The target was an L,D-transpeptidase from Cyanobacteriota.

Target sequence: MAVLLLGVEGSGMGGTPKPDDLPTTLYQTAKPTRSKLVRAVDSQYHLLVDLSDRRVYLYEGKKQKKSYPVSIGQPGWETPTGSFKVTRMDEHPVWQQPITGVIVHPGMANPLGDRWIGFWTDGSSYIGFHGTPDEAQVGLAISHGCLRMRNSDIRQIYDLVGIGTPVKVQK

Starting minibinder sequence: MKFSDYSKKKQRIVFKQLLDYEEWKWFEKNPEENHKLLAAYIEELLKKGYSYEEIQEKSREFVRELKK

A model of the two together, with the target as the first chain:
């Protein structure tokens, strides 16, 4: 595992709390074991998040290829709208609990699930797509801004997108 | 690790993560006092060995009681 990612994801009532927004090992390299290749983006794909549908749509040019349900930011902590691009991708992200500082490795206790695909930050918080150990909550407006997906769904997107993939978020 | 070792900025991020938006909006009306009270409460829960999930629930209850 070459990079430790601590994604930022807000969670409201009863949900999984938002991770610490400052990962301590972001660019520390473990040794170059890889799946080291972040999939390079062929510029043919882009993502459209429709907050009113609570879905992400994968497009190849003008052709809609697939769509998936997502959880979105709750009222007051809406997922940011606009045009962005993927800036970070991590398989099996590690999570640091905010209160305790405990490092939670991949598994059922890790709220980030199988993948992280980041596209937004204001310097303190980070927003992106991530998986979840609790797939029953996918489709709800319950996060502090992150887009939660079923693990199998985010794995499919992860295999098709890369750094630089456009991400548009609309109401 | 002690919760008091976090900077005030990091503590505020944690409080935001623990609360829903309506709880947060109220909580930020008196941040100096409310932050101090909740930080002290979280520290006590950590000393007692409560889990992260228990601390989340108890913190939300604590804030709701403060509103009363």
């Amino acid at each position: 595992m070459a990079v430790l990612l601590l994604g930022v994801e807000g969670s409201g009532m009863g949900g999984t709390p938002k991770p610490d927004d400052l990962p301590t090992t972001l660019y520390q390299t473990a040794k170059p074991t890889r799946s080291k290749l972040v999939r390079a983006v062929d510029s043919q794909y882009h993502l459209l998040v429709d907050l009113s549908d609570r879905r992400v749509y994968l497009y190849e040019g003008k052709k809609q290829k697939k769509s998936y349900p997502v959880s979105i930011g709750q009222p007051g902590w809406e997922t940011p709208t606009g045009s962005f691009k993927v800036t970070r991708m991590d398989e099996h992200p590690v999570w640091q609990q905010p209160i305790t500082g405990v490092i939670v490795h991949p598994g059922m206790a890790n709220p980030l699930g199988d993948r992280w695909i980041g596209f937004w930050t204001d310097g303190s918080s980070y927003i992106g797509f991530h998986g979840t150990p609790d797939e029953a909550q996918v489709g709800l407006a319950i996060s502090h801004g992150c887009l939660r997906m079923r693990n199998s769904d985010i794995r499919q997107i992860y295999d098709l997108v890369g750094i630089g993939t456009p991400v548009k978020v609309q109401k | 690790m002690k919760f008091s070792d976090y900077s005030k900025k990091k503590q505020r991020i944690v409080f935001k993560q623990l609360l829903d938006y309506e709880e947060w909006k109220w909580f930020e009306k008196n941040p100096e006092e409310n932050h101090k009270l909740l930080a002290a409460y979280i520290e006590e829960l950590l000393k007692k060995g409560y889990s992260y999930e228990e601390i989340q629930e108890k913190s939300r209850e604590f804030v709701r009681e403060l509103k009363k």

All structures and effects described here were computed rather than measured, each outcome reflecting how a structure prediction model rated the interface.

## Step 1: W24Q, L46K, R60K

Together, W24Q, L46K and R60K were predicted to weaken binding. In the starting design, binder W24 lay against target W77 and binder L46 against target I99, while R60 had no lasting partner. The variant could not be placed with confidence. Making hydrophobic contacts polar was a plausible cause, though no single mutation could be blamed.

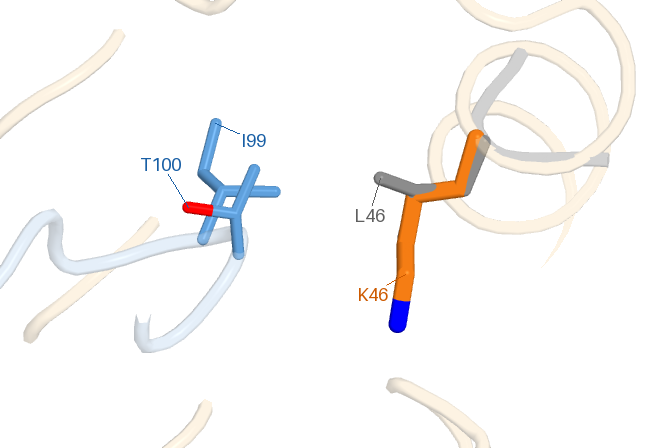
L46K near target I99 and T100, with the variant overlaid on the earlier pose (old side chain gray, new orange, target residues blue). The close-ups each come from a single predicted structure, whose polar contacts are dashed; some don't hold up in repeat predictions, and the text doesn't count them.

## Step 2: K10F, Q17R

Computed binding went down with K10F and Q17R, so the starting design remained the current lead. On the binder's first helix, K10 had made no steady contact, whereas Q17 had rested on target P98. A charged arginine may have suited that nonpolar ring poorly, but no reliable pose emerged to show it.

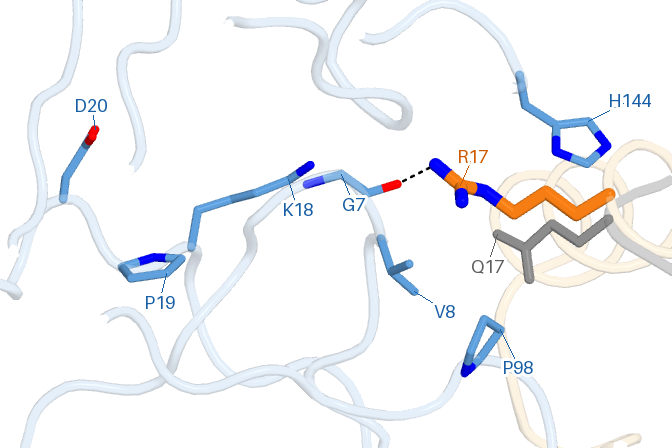
Q17R, with target residues including P98 and H144.

## Step 3: Y6F, Q17Y

The variant with Y6F and Q17Y was predicted to bind worse. Both original residues had touched target P98, and binder Y6 had also hydrogen-bonded to its backbone. Phenylalanine keeps the ring but lacks the hydroxyl, which may have cost that bond, although the new placement was uncertain.

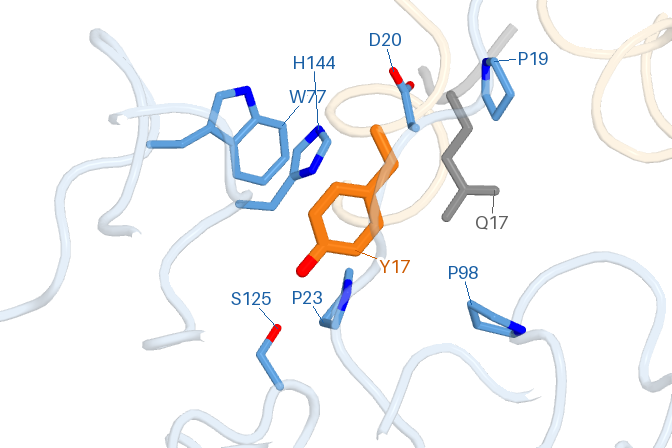
Q17Y, with target residues including W77, P98 and H144.

## Step 4: I13T, Y21L

Pairing I13T with Y21L lowered computed binding and left the pose unresolved. Binder I13 had no regular partner, but Y21, in the second helix, had covered target G76 and W77 and bonded through its backbone to target Q74. Leucine was perhaps a poor substitute for a flat aromatic face there.

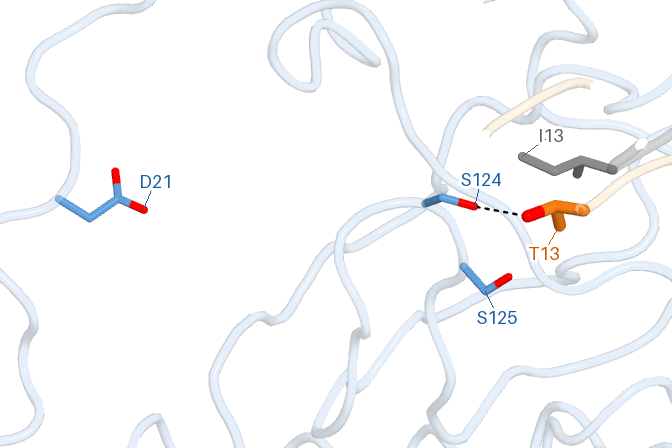
I13T, with target D21, S124 and S125.

## Step 5: K16P

On its own, K16P was predicted to weaken binding. Binder K16 had lain along target W77, its backbone hydrogen-bonded to target H144. Proline lacks an amide hydrogen and restricts the backbone, so it may have distorted this part of the first helix. The model found no dependable arrangement.

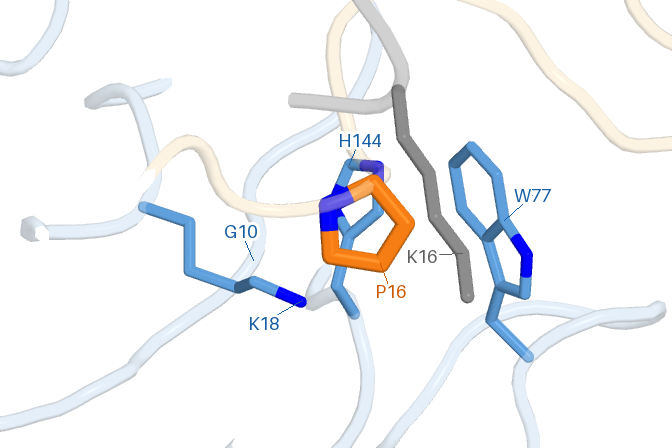
K16P overlaid on the earlier pose, near target W77 and H144.

## Step 6: K10G, D20H

With K10G and D20H, computed binding fell. Binder K10 had no stable contact and loop residue D20 only grazed target Q74 and W77, so the old contacts explained little, and the new ones were undetermined. Glycine may have loosened the first helix.

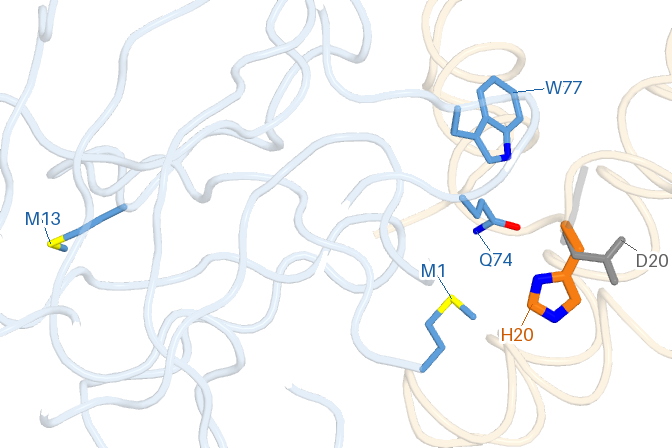
D20H, with target residues including Q74 and W77.

## Step 7: L18Y

The single mutation L18Y gave a design predicted to bind worse. Binder L18 had belonged to a hydrophobic cluster around target I99, alongside binder F3, V14, L46, Y52 and I55. The variant had no trustworthy pose, possibly because a larger, more polar tyrosine did not fit that cluster.

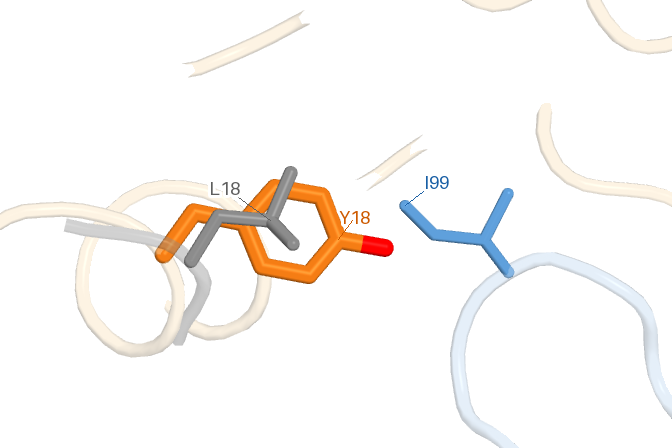
L18Y beside target I99.

## Step 8: K16M

K16M was predicted to weaken binding, and the complex became uncertain. Methionine suits helices and could in principle have kept the backbone bond to target H144. The loss therefore hinted that lysine's side chain mattered, perhaps through its positive charge near the aromatic ring of target W77.

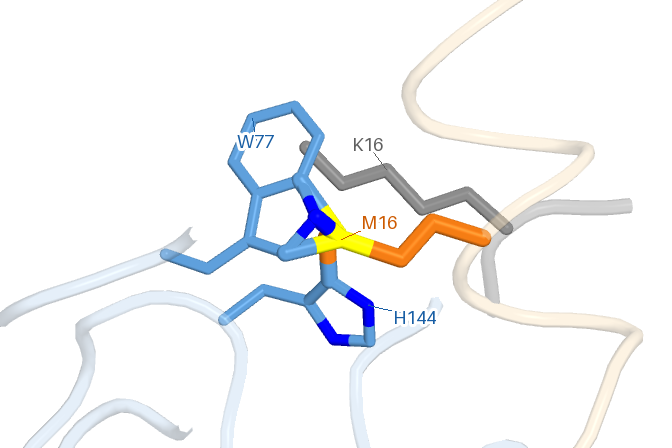
K16M beside target W77 and H144.

## Step 9: I13R, Q17M

I13R and Q17M were predicted to strengthen binding greatly, and this variant became the current lead. Binder R13 brushed target S124, where isoleucine had made no steady contact, and M17 lightly touched target H144, whereas glutamine had rested on target P98. The pose shifted, and binder Y6 lost its bond to the P98 backbone. Such faint new contacts did not explain the gain, and neither mutation could be credited alone.

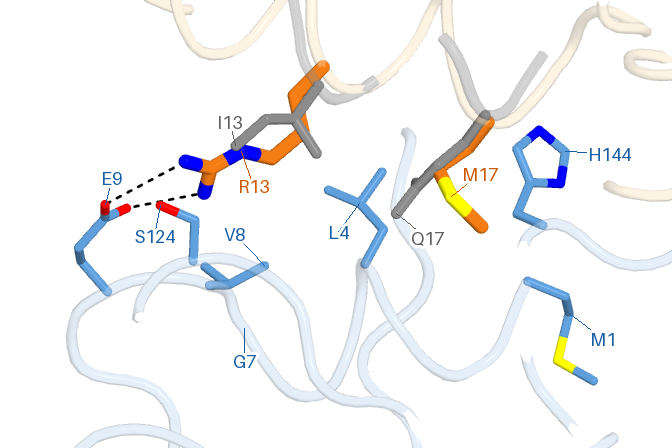
Q17M and I13R, with target residues including S124 and H144.

## Step 10: R13K, K16H, L46V

Computed binding went down when R13K, K16H and L46V were added. Binder K13 gained a hydrogen bond to the backbone of target S124, and H16 preserved the contacts with target W77 and H144. In the shifted pose, however, binder V46 met target T100 instead of I99, and binder V14 also left I99. Thinner packing there may have outweighed the new bond.

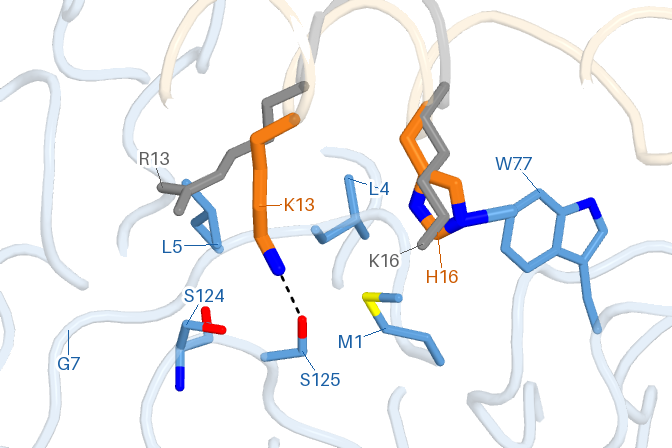
R13K and K16H, with target residues including W77, S124 and S125.

## Step 11: K9R, L19A, L46T

The combination K9R, L19A and L46T was predicted to bind far worse, with no credible placement. Binder K9 had lacked a steady partner, L19 had bonded through its backbone to target H144, and L46 had touched target I99. Alanine can make the same backbone bond, so any cost at position 19 might have come from poorer support of its loop.

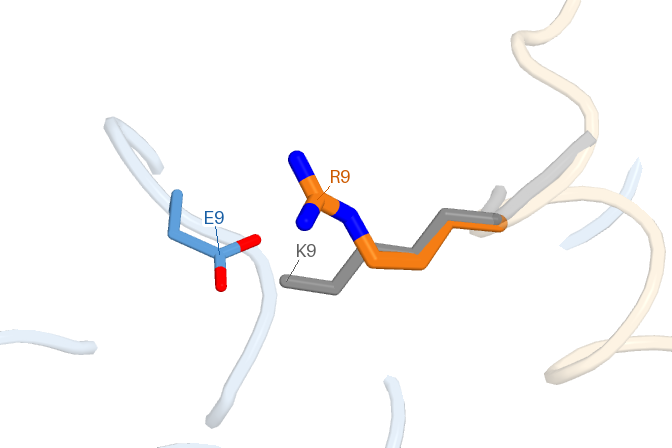
K9R overlaid on the earlier pose, near target E9.

## Step 12: R13Y, D20P

R13Y with D20P reduced computed binding. Binder Y13 settled against target W77 and S125, and the altered pose brought binder K9 to target S124 and binder L46 to target T100. But P20 lost the hydrogen bond that D20 made to target Q74 in the current lead. The backbone bonds from binder K16 and L19 to target H144, and from binder Y21 to Q74, also vanished. Added packing apparently could not replace this network.

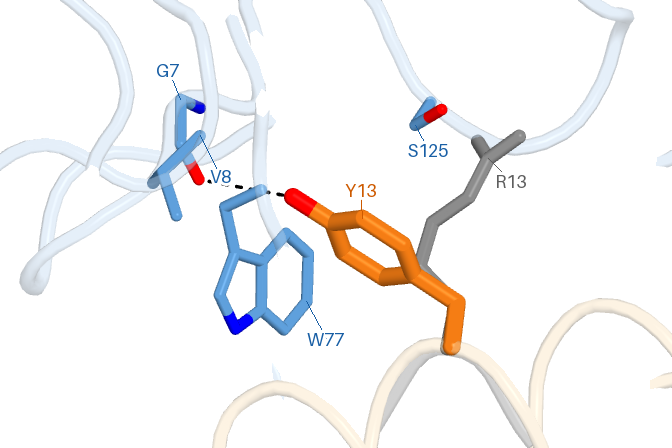
R13Y near target W77 and S125, with the old binder overlaid on the new pose.

## Step 13: E53F

Computed binding went up with E53F, which joined the current lead. The glutamate, in the binder's fourth helix, had made no lasting contact, while phenylalanine reached target P111 as the pose adjusted. Aromatic rings stack well on proline, a likely reason for this single mutation's benefit.

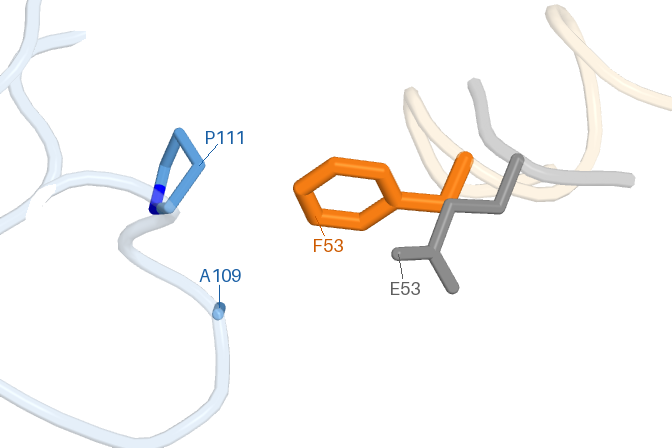
E53F beside target A109 and P111.

## Step 14: V14I, F53Y

V14I and F53Y were predicted to weaken binding. The pose moved, and binder I14 met target I99 as valine had, but Y53 only skimmed target W95, A109, N110 and P111. Its added hydroxyl may have kept the ring from seating on P111, though the bulkier I14 could also have contributed.

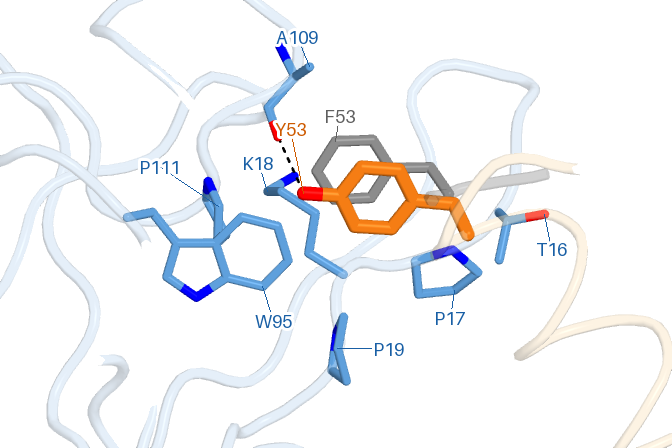
F53Y, with target residues including W95, A109 and P111.

## Step 15: K9E, L46T, Q56K

The design with K9E, L46T and Q56K was predicted to bind better and became the current lead. Binder positions 9 and 56 had no steady contact before or after, and T46 only grazed target I99 and T100. Meanwhile, binder I42 closed onto I99 and binder V14 moved from I99 to target P98. Repacking or the changed charges may have helped. L46T had also appeared in step 11, so its presence alone did not decide the outcome.

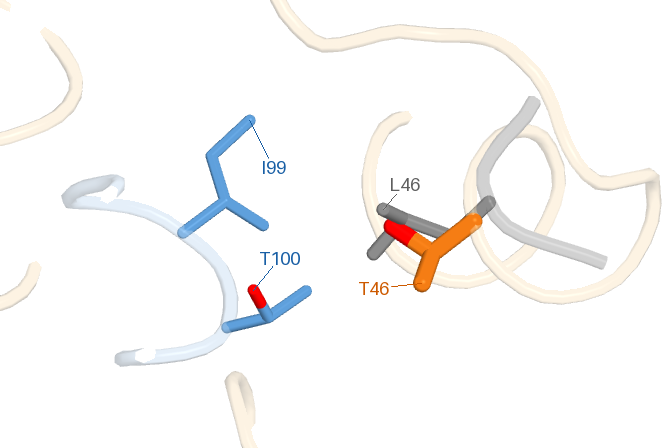
L46T beside target I99 and T100.

## Step 16: F3M, Y6H, L19F

Introducing F3M, Y6H and L19F lowered computed binding. Binder F3 and Y6 had both leaned on target I99, with Y6 now bonded to its backbone, and neither replacement held a contact. Binder F19 kept its backbone bond to target H144. As the pose shifted, binder R13, V14 and M17 gained packing, but D20 released target Q74 and F53 left target A109 and P111. The N-terminal aromatics thus seemed to help orient the binder.

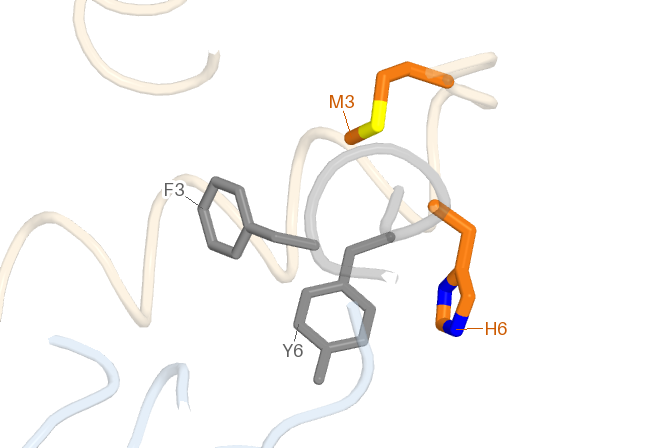
Y6H and F3M, with the old binder overlaid on the new pose and no target residue close enough to draw.

## Step 17: Y6R, M17Q, D20S

Y6R, M17Q and D20S were together predicted to weaken binding. Binder R6 hydrogen-bonded to the backbone of target P98 and I99 but lacked tyrosine's packing. Binder Q17 only brushed P98, where methionine had packed, and S20 lost the bond to target Q74. Binder L18 also left I99 as the pose changed. The extra backbone bonding apparently did not offset these losses.

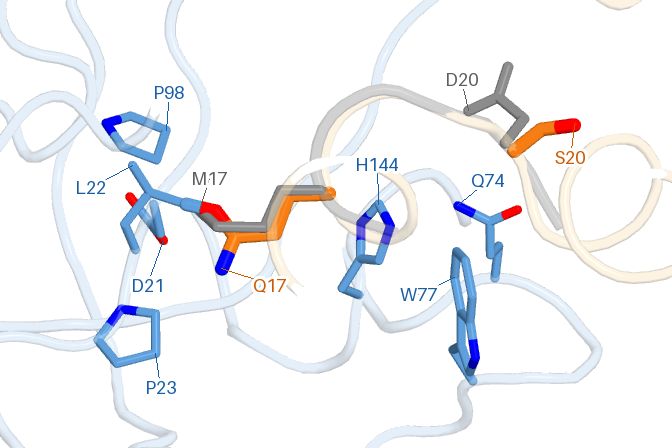
M17Q and D20S near target Q74, W77, P98 and H144, with the old binder overlaid on the new pose.

## The resulting design

The best design came from step 15. It carried K9E, I13R, Q17M, L46T, E53F and Q56K, and was predicted to bind far better than the start, with a confidently modelled interface.

Final sequence: MKFSDYSKEKQRRVFKMLLDYEEWKWFEKNPEENHKLLAAYIEELTKKGYSYFEIKEKSREFVRELKK

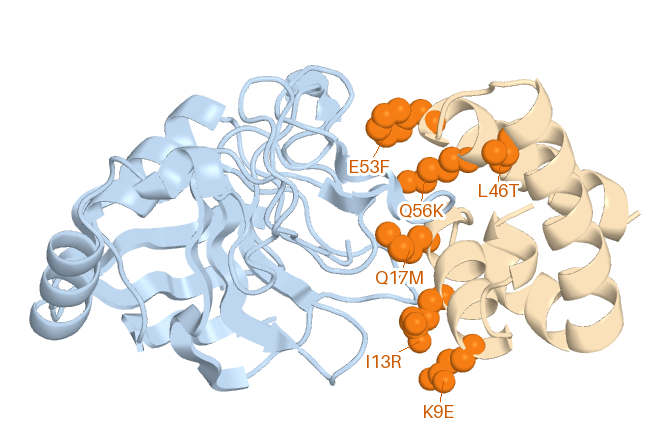
The final complex, with the target pale blue, the binder pale orange and side chains that differ from the start as orange spheres.

The predictions favored a hydrophobic enclosure for target I99, built from binder F3, Y6, L18, I42, Y52 and I55. Binder V14 and M17 covered target P98, and Y52 extended to target W95 and Q97. Target W77 was best served by lysine at binder position 16 and aromatics at 21 and 24. Nearby, binder D20 and the backbone of K16, L19 and Y21 supplied hydrogen bonds to target Q74 and H144. Phenylalanine at binder position 53, against target A109 and P111, gave the only gain traced to one mutation.

The predictions disfavored proline or methionine at binder position 16 and tyrosine at 18. With less certainty, because the mutations came in groups, they also argued against replacing D20, shrinking L19, adding a hydroxyl to F53, or exchanging the aromatics at positions 3, 6, 21 and 24.